Scientist: The target is a thiol-disulfide isomerase or thioredoxin from Neisseriaceae.

Target sequence: MKKLLLSSLLLGMMSLANAGDFVNHANNKPIDIPTKGKQIQVLNFWASWCGPCRKEMPAMSEWYKQKGKKEKIAMIGIAIDQPQNITQFLKTTPVSYPIWRYTGNDSRQLMQSHGNKLGAYPFTVVRMPNCSTTWTTVGELSIERLEKSIQGVKNACLKA

Starting minibinder: QFSEDMILRVLINKEGDMAVALIDLDGNGEPQMVGVFLLKEDGKYDHKAMIPIENAKDVLEDELFEEVLNARDALKKDPSLAQDVSQFNLDLQ

Co-folded model of the target and the binder:
């Protein structure tokens, strides 16, 4: 029956939407980007070999401690690197927000799926679940621009 | 970790306001990334982003991208062509 075949195909497509290729670096447990709620998410994609990543992360850490955490912003540093490189980097550049690492096999596809067609580092996404307004930038990001982007996403996503 | 000895060549655009570094992440003499640096008011070039060479066409003017490819190919043939990049006023922190 043609209806049953179409239904099976749609169910297969839903299972592919789960991009659960992240672990929390601190405990190595699987973790996923939340798909529900009204919390602003700041996703910062970085690597230990990335000079401008090292330049921006201390300021992002201080901002998160002073303001972002208290405003309940979900700040996440997503490392595209091997575990030992991440651990070594964080010894000299510690941050106050959670560090996840990507464990899949296609970091270019991951980055492109978030709007990074260049595959450039660093890469920052500001978004909220179930809102089509997403702000992205490649390259070093100032705290001033980060706060403007958060306010822009809040204005677009929470005014309804 | 990023360091200056990963930079094999530096190219300056015709306007002089952008420097592009060819970066060797693996230490094998073949660069994989370009570092994009923008000129600051103090005359130093500030490291803004790192981009895979194969995608640099979308960011760089055609002439500069051609120079990147030519420099990569030259380095592949003769690694001793790697520059002393200390002369390029790069702000690496």
């Amino acid at each position: 029956m043609k209806k049953l075949l179409l239904s099976s195909l749609l169910l297969g497509m839903m299972s592919l939407a789960n991009a659960g290729d992240f672990v929390n670096h601190a405990n190595n447990k699987p973790i996923d980007i939340p798909t529900k709620g009204k919390q602003i998410q700041v996703l910062n994609f970085w690597a230990s070999w990335c000079g401008p990543c090292r330049k921006e992360m201390p300021a992002m850490s201080e901002w998160y401690k002073q303001k972002g955490k208290k405003e309940k912003i979900a700040m996440i540093g997503i490392a595209i690197d091997q575990p030992q490189n991440i651990t070594q980097f964080l010894k000299t550049t510690p941050v106050s927000y959670p560090i996840w690492r990507y464990t899949g096999n296609d970091s270019r596809q991951l980055m492109q799926s978030h709007g990074n067609k260049l595959g450039a580092y660093p890469f920052t996404v500001v978004r909220m679940p179930n809102c089509s307004t997403t702000w992205t930038t490649v390259g070093e990001l100032s705290i001033e621009r980060l706060e403007k982007s958060i306010q822009g996403v809040k204005n677009a996503c929470l005014k309804a | 970790q990023f360091s200056e000895d990963m930079i094999l060549r530096v190219l300056i655009n015709k306007e002089g306001d952008m420097a592009v570094a060819l970066i060797d992440l693996d230490g094998n003499g073949e660069p994989q990334m370009v570092g994009v640096f923008l000129l600051k008011e103090d005359g130093k070039y500030d490291h803004k982003a790192m981009i895979p060479i194969e995608n640099a066409k979308d960011v760089l003017e055609d002439e500069l991208f051609e120079e990147v490819l030519n420099a990569r190919d030259a380095l592949k043939k003769d690694p001793s062509l790697a520059q002393d990049v200390s002369q390029f006023n790069l702000d690496l922190q």

Colleague: All the structures and binding changes here are computed predictions, unconfirmed by measurement.

Scientist: The binder's V59, in its first helix, rests against target L118. Will the target be bound less tightly after V59→A?

Colleague: No, about equally tightly in the prediction, so the starting design remains the running best. Alanine still reaches L118, although binder Q1 slips off target F89. Valine's extra bulk seems dispensable.

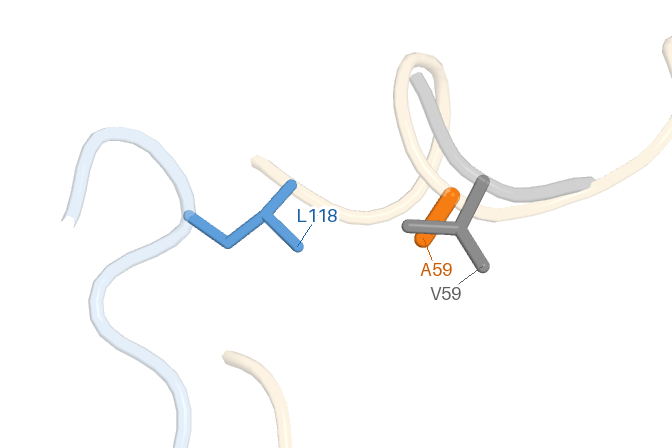
V59→A beside target L118, with the old side chain gray, the new one orange and target residues blue. In every panel, a dashed line is a polar contact in that particular model; the text follows the consensus of the predictions, so the two can differ.

Scientist: Binder F2, in the opening loop, lies against target G51. Where does F2→I land relative to the running best?

Colleague: Far below it in predicted binding. Isoleucine only grazes target W49 and G51, while binder Q1 trades its contact with target F89 for a backbone hydrogen bond to target S48. Glycine leaves the backbone exposed, and a flat ring probably covers it better than a branched side chain.

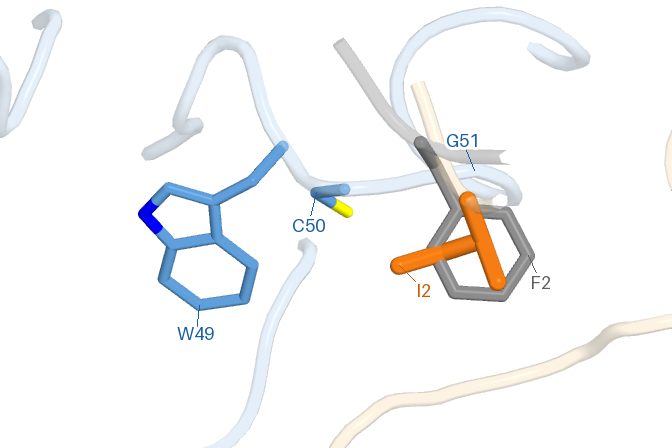
F2→I with target W49, C50 and G51.

Scientist: The binder's P52, on its fourth strand, sits against target G119. Is binding enhanced by P52→G?

Colleague: No, it is predicted to be greatly diminished. Glycine makes no lasting contact, and the salt bridge from binder E54 to target R108 disappears. Proline may both fill this spot and stiffen the backbone leading into the helix.

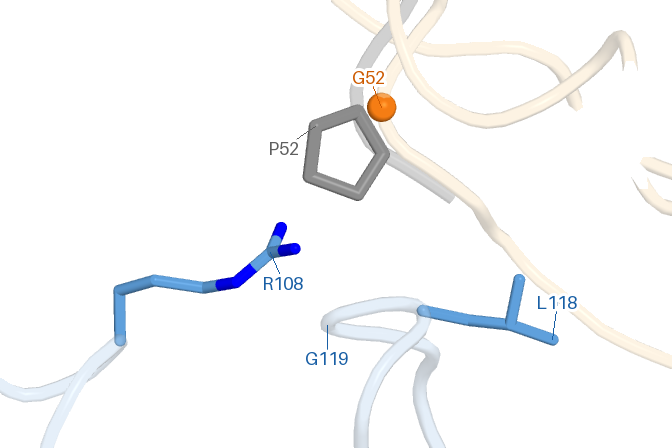
P52→G with target R108, L118 and G119.

Scientist: Binder Q1, at the tip of the chain, hydrogen-bonds to target R54 and leans on target F89. Does Q1→P weaken or strengthen the grip?

Colleague: Neither, the modelled grip is essentially unchanged, and Q1 stays. Proline gives up both contacts and just brushes target S48 and W49, which suggests that those contacts contribute little.

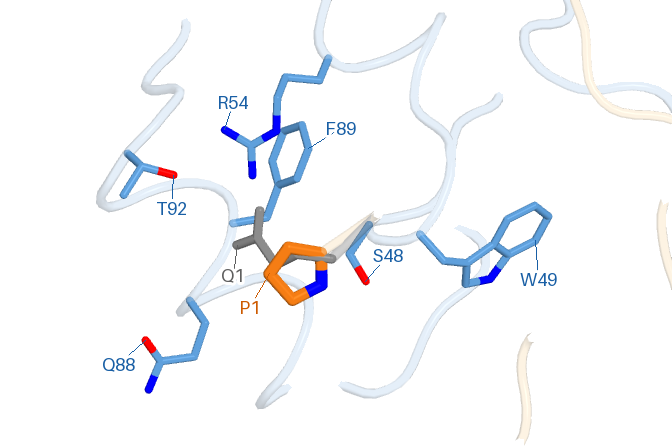
Q1→P with target S48, W49, R54, Q88, F89 and T92.

Scientist: Binder L25, in a loop, touches target W49. Binder N55, in the first helix, hydrogen-bonds to target R108 and to the backbone of target L118, and also nestles against that leucine. Is L25→M + N55→K a good or bad idea for binding?

Colleague: Bad idea; predicted binding drops steeply. The complex cannot be placed with confidence, so there are no new contacts to interpret. Lysine would bring positive charge near R108, but either swap could be responsible.

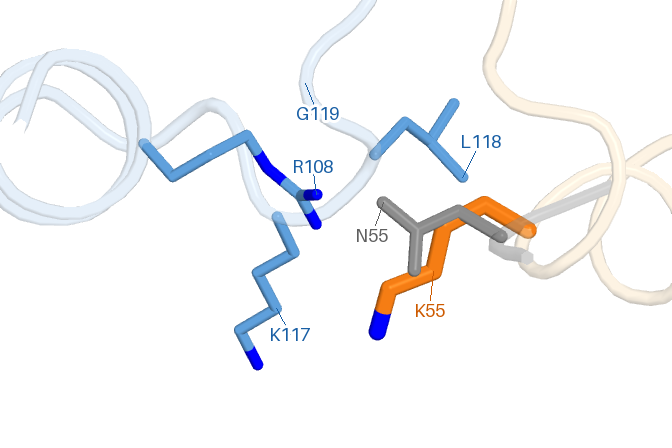
N55→K with target R108, K117, L118 and G119.

Scientist: Binder D46, on the fourth strand, forms a salt bridge with target K55 but also lies near the negative target E140. Will the target be bound less tightly after D46→G + N55→H, which also replaces that hydrogen-bonding asparagine?

Colleague: Yes, far less tightly, by prediction. Glycine hardly reaches K55, and histidine rests on target L118 without either hydrogen bond. Binder K48 now lies near the like-charged target K55, binder P52 meets target R108, and binder Q1 leaves target F89. The lost polar bonds may explain it, but this design cannot separate the swaps.

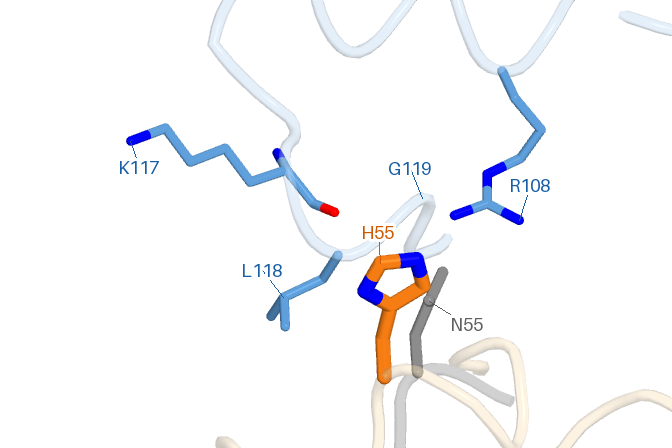
N55→H with target R108, K117, L118 and G119.

Scientist: Back to binder V59, against target L118. Where does V59→Y land relative to the running best?

Colleague: Below it, as computed. Tyrosine still touches L118, so the contacts don't explain the loss. Since alanine is tolerated, the position may simply suit small side chains better than a large ring.

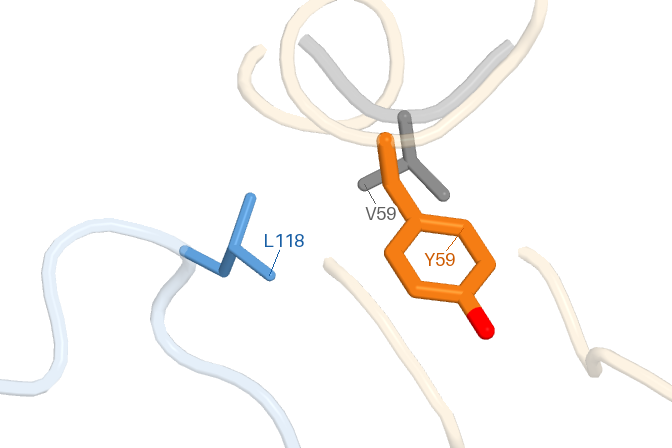
V59→Y beside target L118.

Scientist: Take binder N55 alone, with its bonds to target R108 and the L118 backbone. Is binding enhanced by N55→H?

Colleague: No, modelled binding is diminished. Histidine keeps the hydrogen bond to R108 and the packing against L118, but loses the bond to the backbone. Asparagine's small amide probably has the geometry that this bond requires.

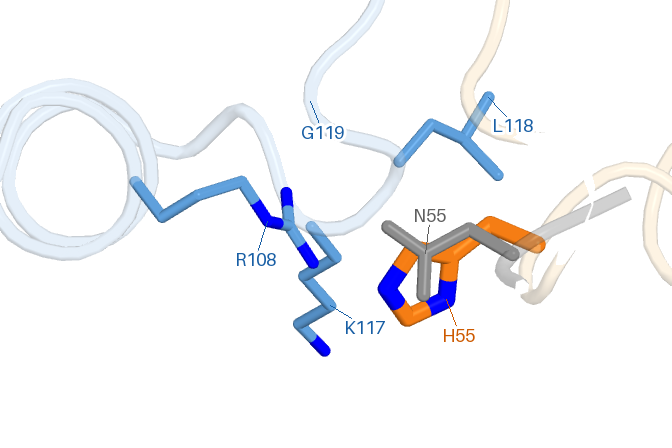
N55→H with target R108, K117, L118 and G119.

Scientist: Binder A49, on the fourth strand, only skims target P52, Y121 and G139. Does A49→V weaken or strengthen the grip?

Colleague: It strengthens the predicted grip, and this design becomes the running best. Valine settles against target V138 and G139. It likely fills space that alanine leaves empty, and its branched shape also suits a strand.

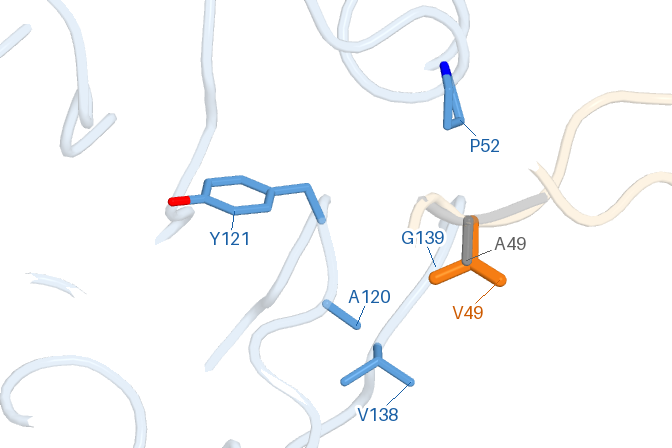
A49→V with target P52, A120, Y121, V138 and G139.

Scientist: Binder M33, on the third strand, lies against target W49. M33→F: good or bad idea for binding?

Colleague: Good idea, computed affinity rises, so F33 joins V49 in the running best. Phenylalanine keeps the contact with W49 and adds target Y121. A rigid ring plausibly fits these aromatic neighbours better than flexible methionine.

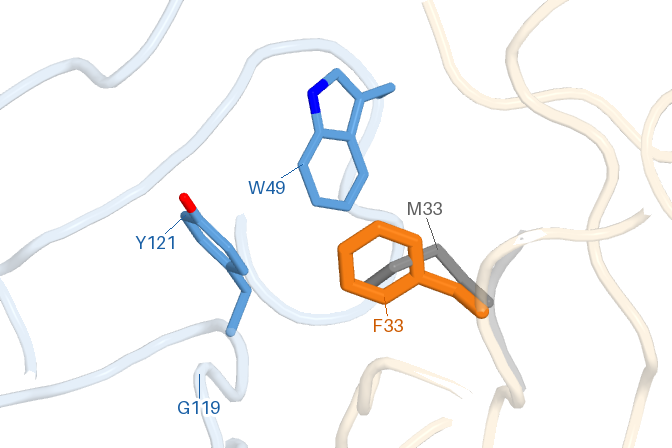
M33→F with target W49, G119 and Y121.

Scientist: Binder P52 rests on target G119, and binder E54, in the first helix, pairs with target R108. Will the target be bound less tightly after P52→R + E54→D?

Colleague: Yes, it is expected to be bound much less tightly. Aspartate keeps the salt bridge. Arginine touches G119 and R108, but sets its positive charge beside that of R108. Repulsion and the missing proline ring are plausible causes, though the shorter acid could also contribute.

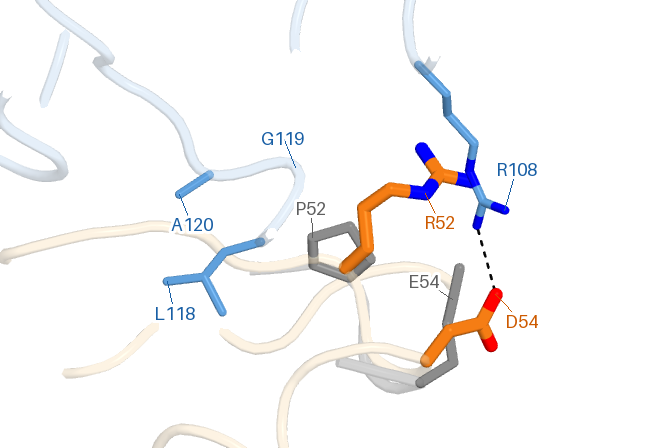
P52→R + E54→D with target R108, L118, G119 and A120.

Scientist: Binder H47, on the fourth strand, touches the target's P52. Where does H47→W land relative to the running best?

Colleague: Far below it in the prediction. Tryptophan covers target G51 as well as target P52, while binder F2 loses its hold on G51. The larger ring may displace F2, but that is only a tentative explanation.

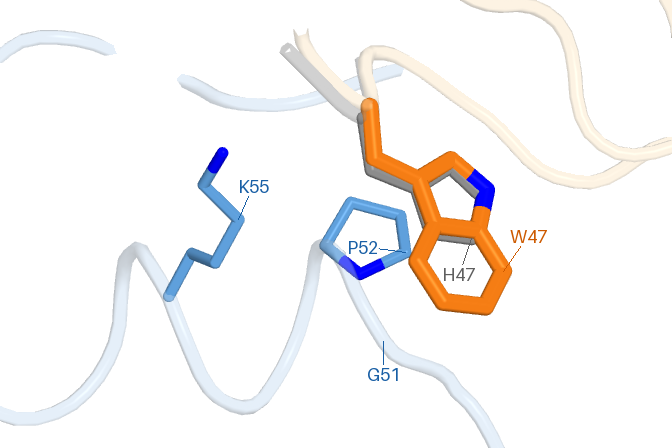
H47→W with target G51, P52 and K55.

Scientist: Return to the binder's own P52, against target G119. Is binding enhanced by P52→K alone?

Colleague: No, predicted binding falls sharply. Lysine scarcely touches G119, and the salt bridges from binder E54 to target R108 and from binder D91 to target K55 are lost. A hydrogen bond gained between binder Q1 and target R54 doesn't compensate. Uncharged glycine also fares poorly, so losing proline's shape is the likelier common cause.

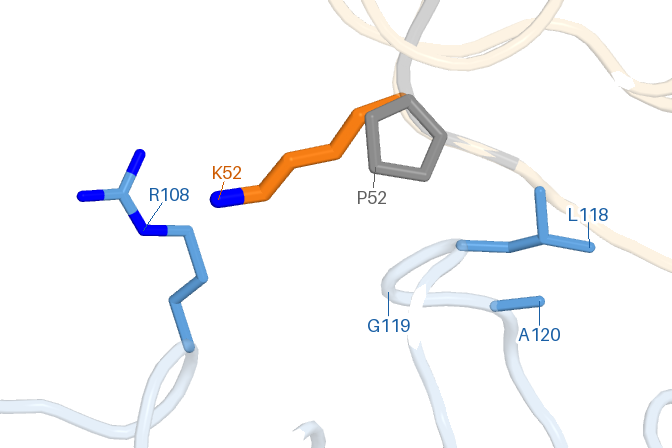
P52→K with target R108, L118, G119 and A120.

Scientist: Binder K77, in the second helix, has no regular contact with the target. Does K77→R weaken or strengthen the grip?

Colleague: Neither, the computed grip is about the same, and K77 stays. Arginine makes no lasting contact either. Keeping the same charge away from the interface presumably changes little.

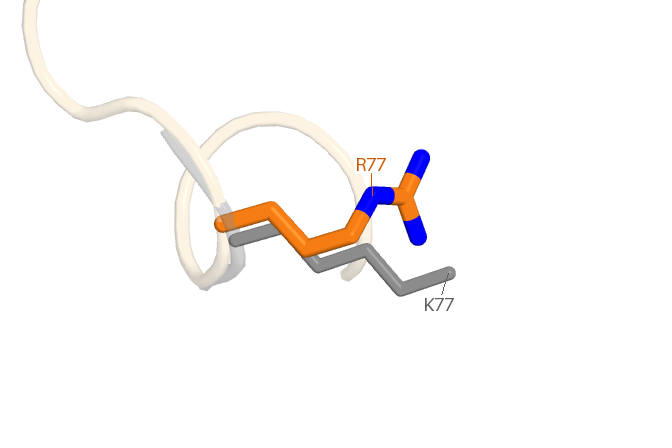
K77→R, with no target residue close enough to draw.

Scientist: Binder K48, on the fourth strand, holds target E140 through both a salt bridge and a hydrogen bond between backbones. Is K48→A a good or bad idea?

Colleague: Bad idea; modelled binding drops a long way. The backbone bond survives, but the salt bridge goes. Target K55 also loses its salt bridge with binder D91 and its hydrogen bond to the backbone of binder Q93, which now packs against it instead. Lysine's charge probably matters both for holding E140 and for offsetting the nearby binder D46.

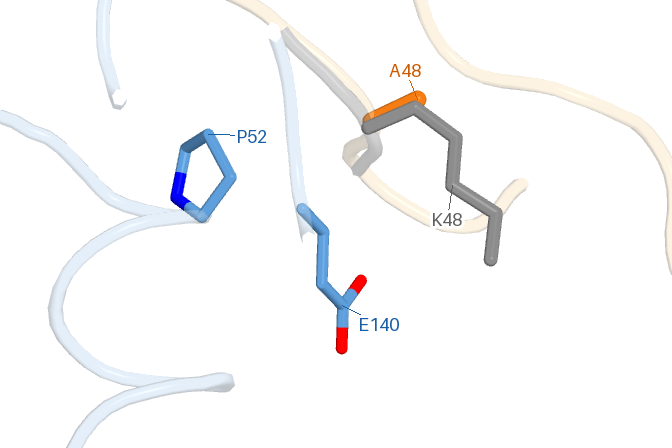
K48→A with target P52 and E140.

Scientist: Binder L38, on the third strand, has no lasting target contact, and binder H47 touches target P52. Will the target be bound less tightly after L38→E + H47→W?

Colleague: No, more tightly by prediction, and this design becomes the running best. Glutamate stays clear of the target. Tryptophan again covers target G51 and P52, and binder F2 again loses G51, so the contacts don't explain the reversal from H47→W alone. E38 might help accommodate the tryptophan within the binder, but there is no design with L38→E alone to show whether it helps independently.

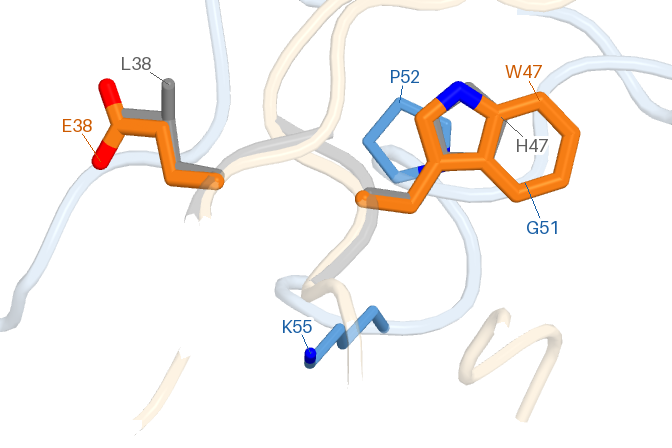
L38→E + H47→W with target G51, P52 and K55.

Scientist: Which design is best overall?

Colleague: That last one, carrying M33→F + L38→E + H47→W + A49→V. It is predicted to bind far better than the start, with a confidently modelled interface.

Final sequence: QFSEDMILRVLINKEGDMAVALIDLDGNGEPQFVGVFELKEDGKYDWKVMIPIENAKDVLEDELFEEVLNARDALKKDPSLAQDVSQFNLDLQ

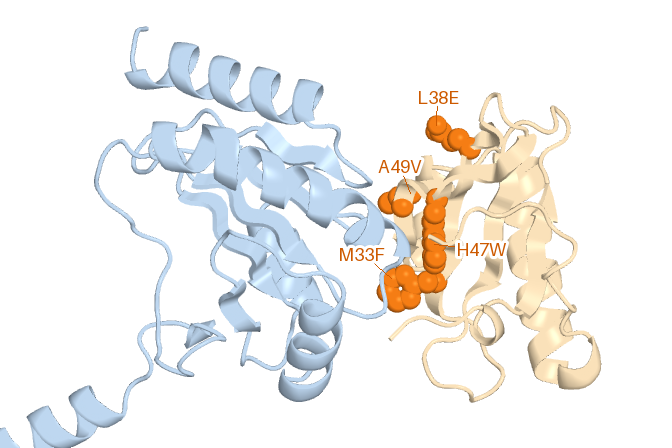
The whole final complex, with the target pale blue, the binder pale orange and the side chains that differ from the start as orange spheres.

Scientist: So what does this target want from a binder?

Colleague: The predictions favor an interface built on the binder's fourth strand. Binder K48 and M50 make backbone hydrogen bonds to target E140 and Y121, and M50 also packs against target W49, C50 and P52. Between them, valine at binder position 49 fits against target V138 and G139. Target W49 is met by binder F2, L25 and F33, with aromatic rings preferred at 2 and 33.

The modelled charge pairs are binder K48 with target E140, binder D46 with target K55, and binder E54 with target R108, with the clearest evidence for K48. Along target L118 and G119, the predictions favor the binder having proline at 52, asparagine at 55 and something small at 59.

They argue against replacing that proline with glycine or a long positive side chain, removing the charge at binder 48, or putting histidine at binder 55 or tyrosine at binder 59. Tryptophan at binder 47 is favored only alongside glutamate at 38, so a larger contact needs to be judged together with the rest of the binder.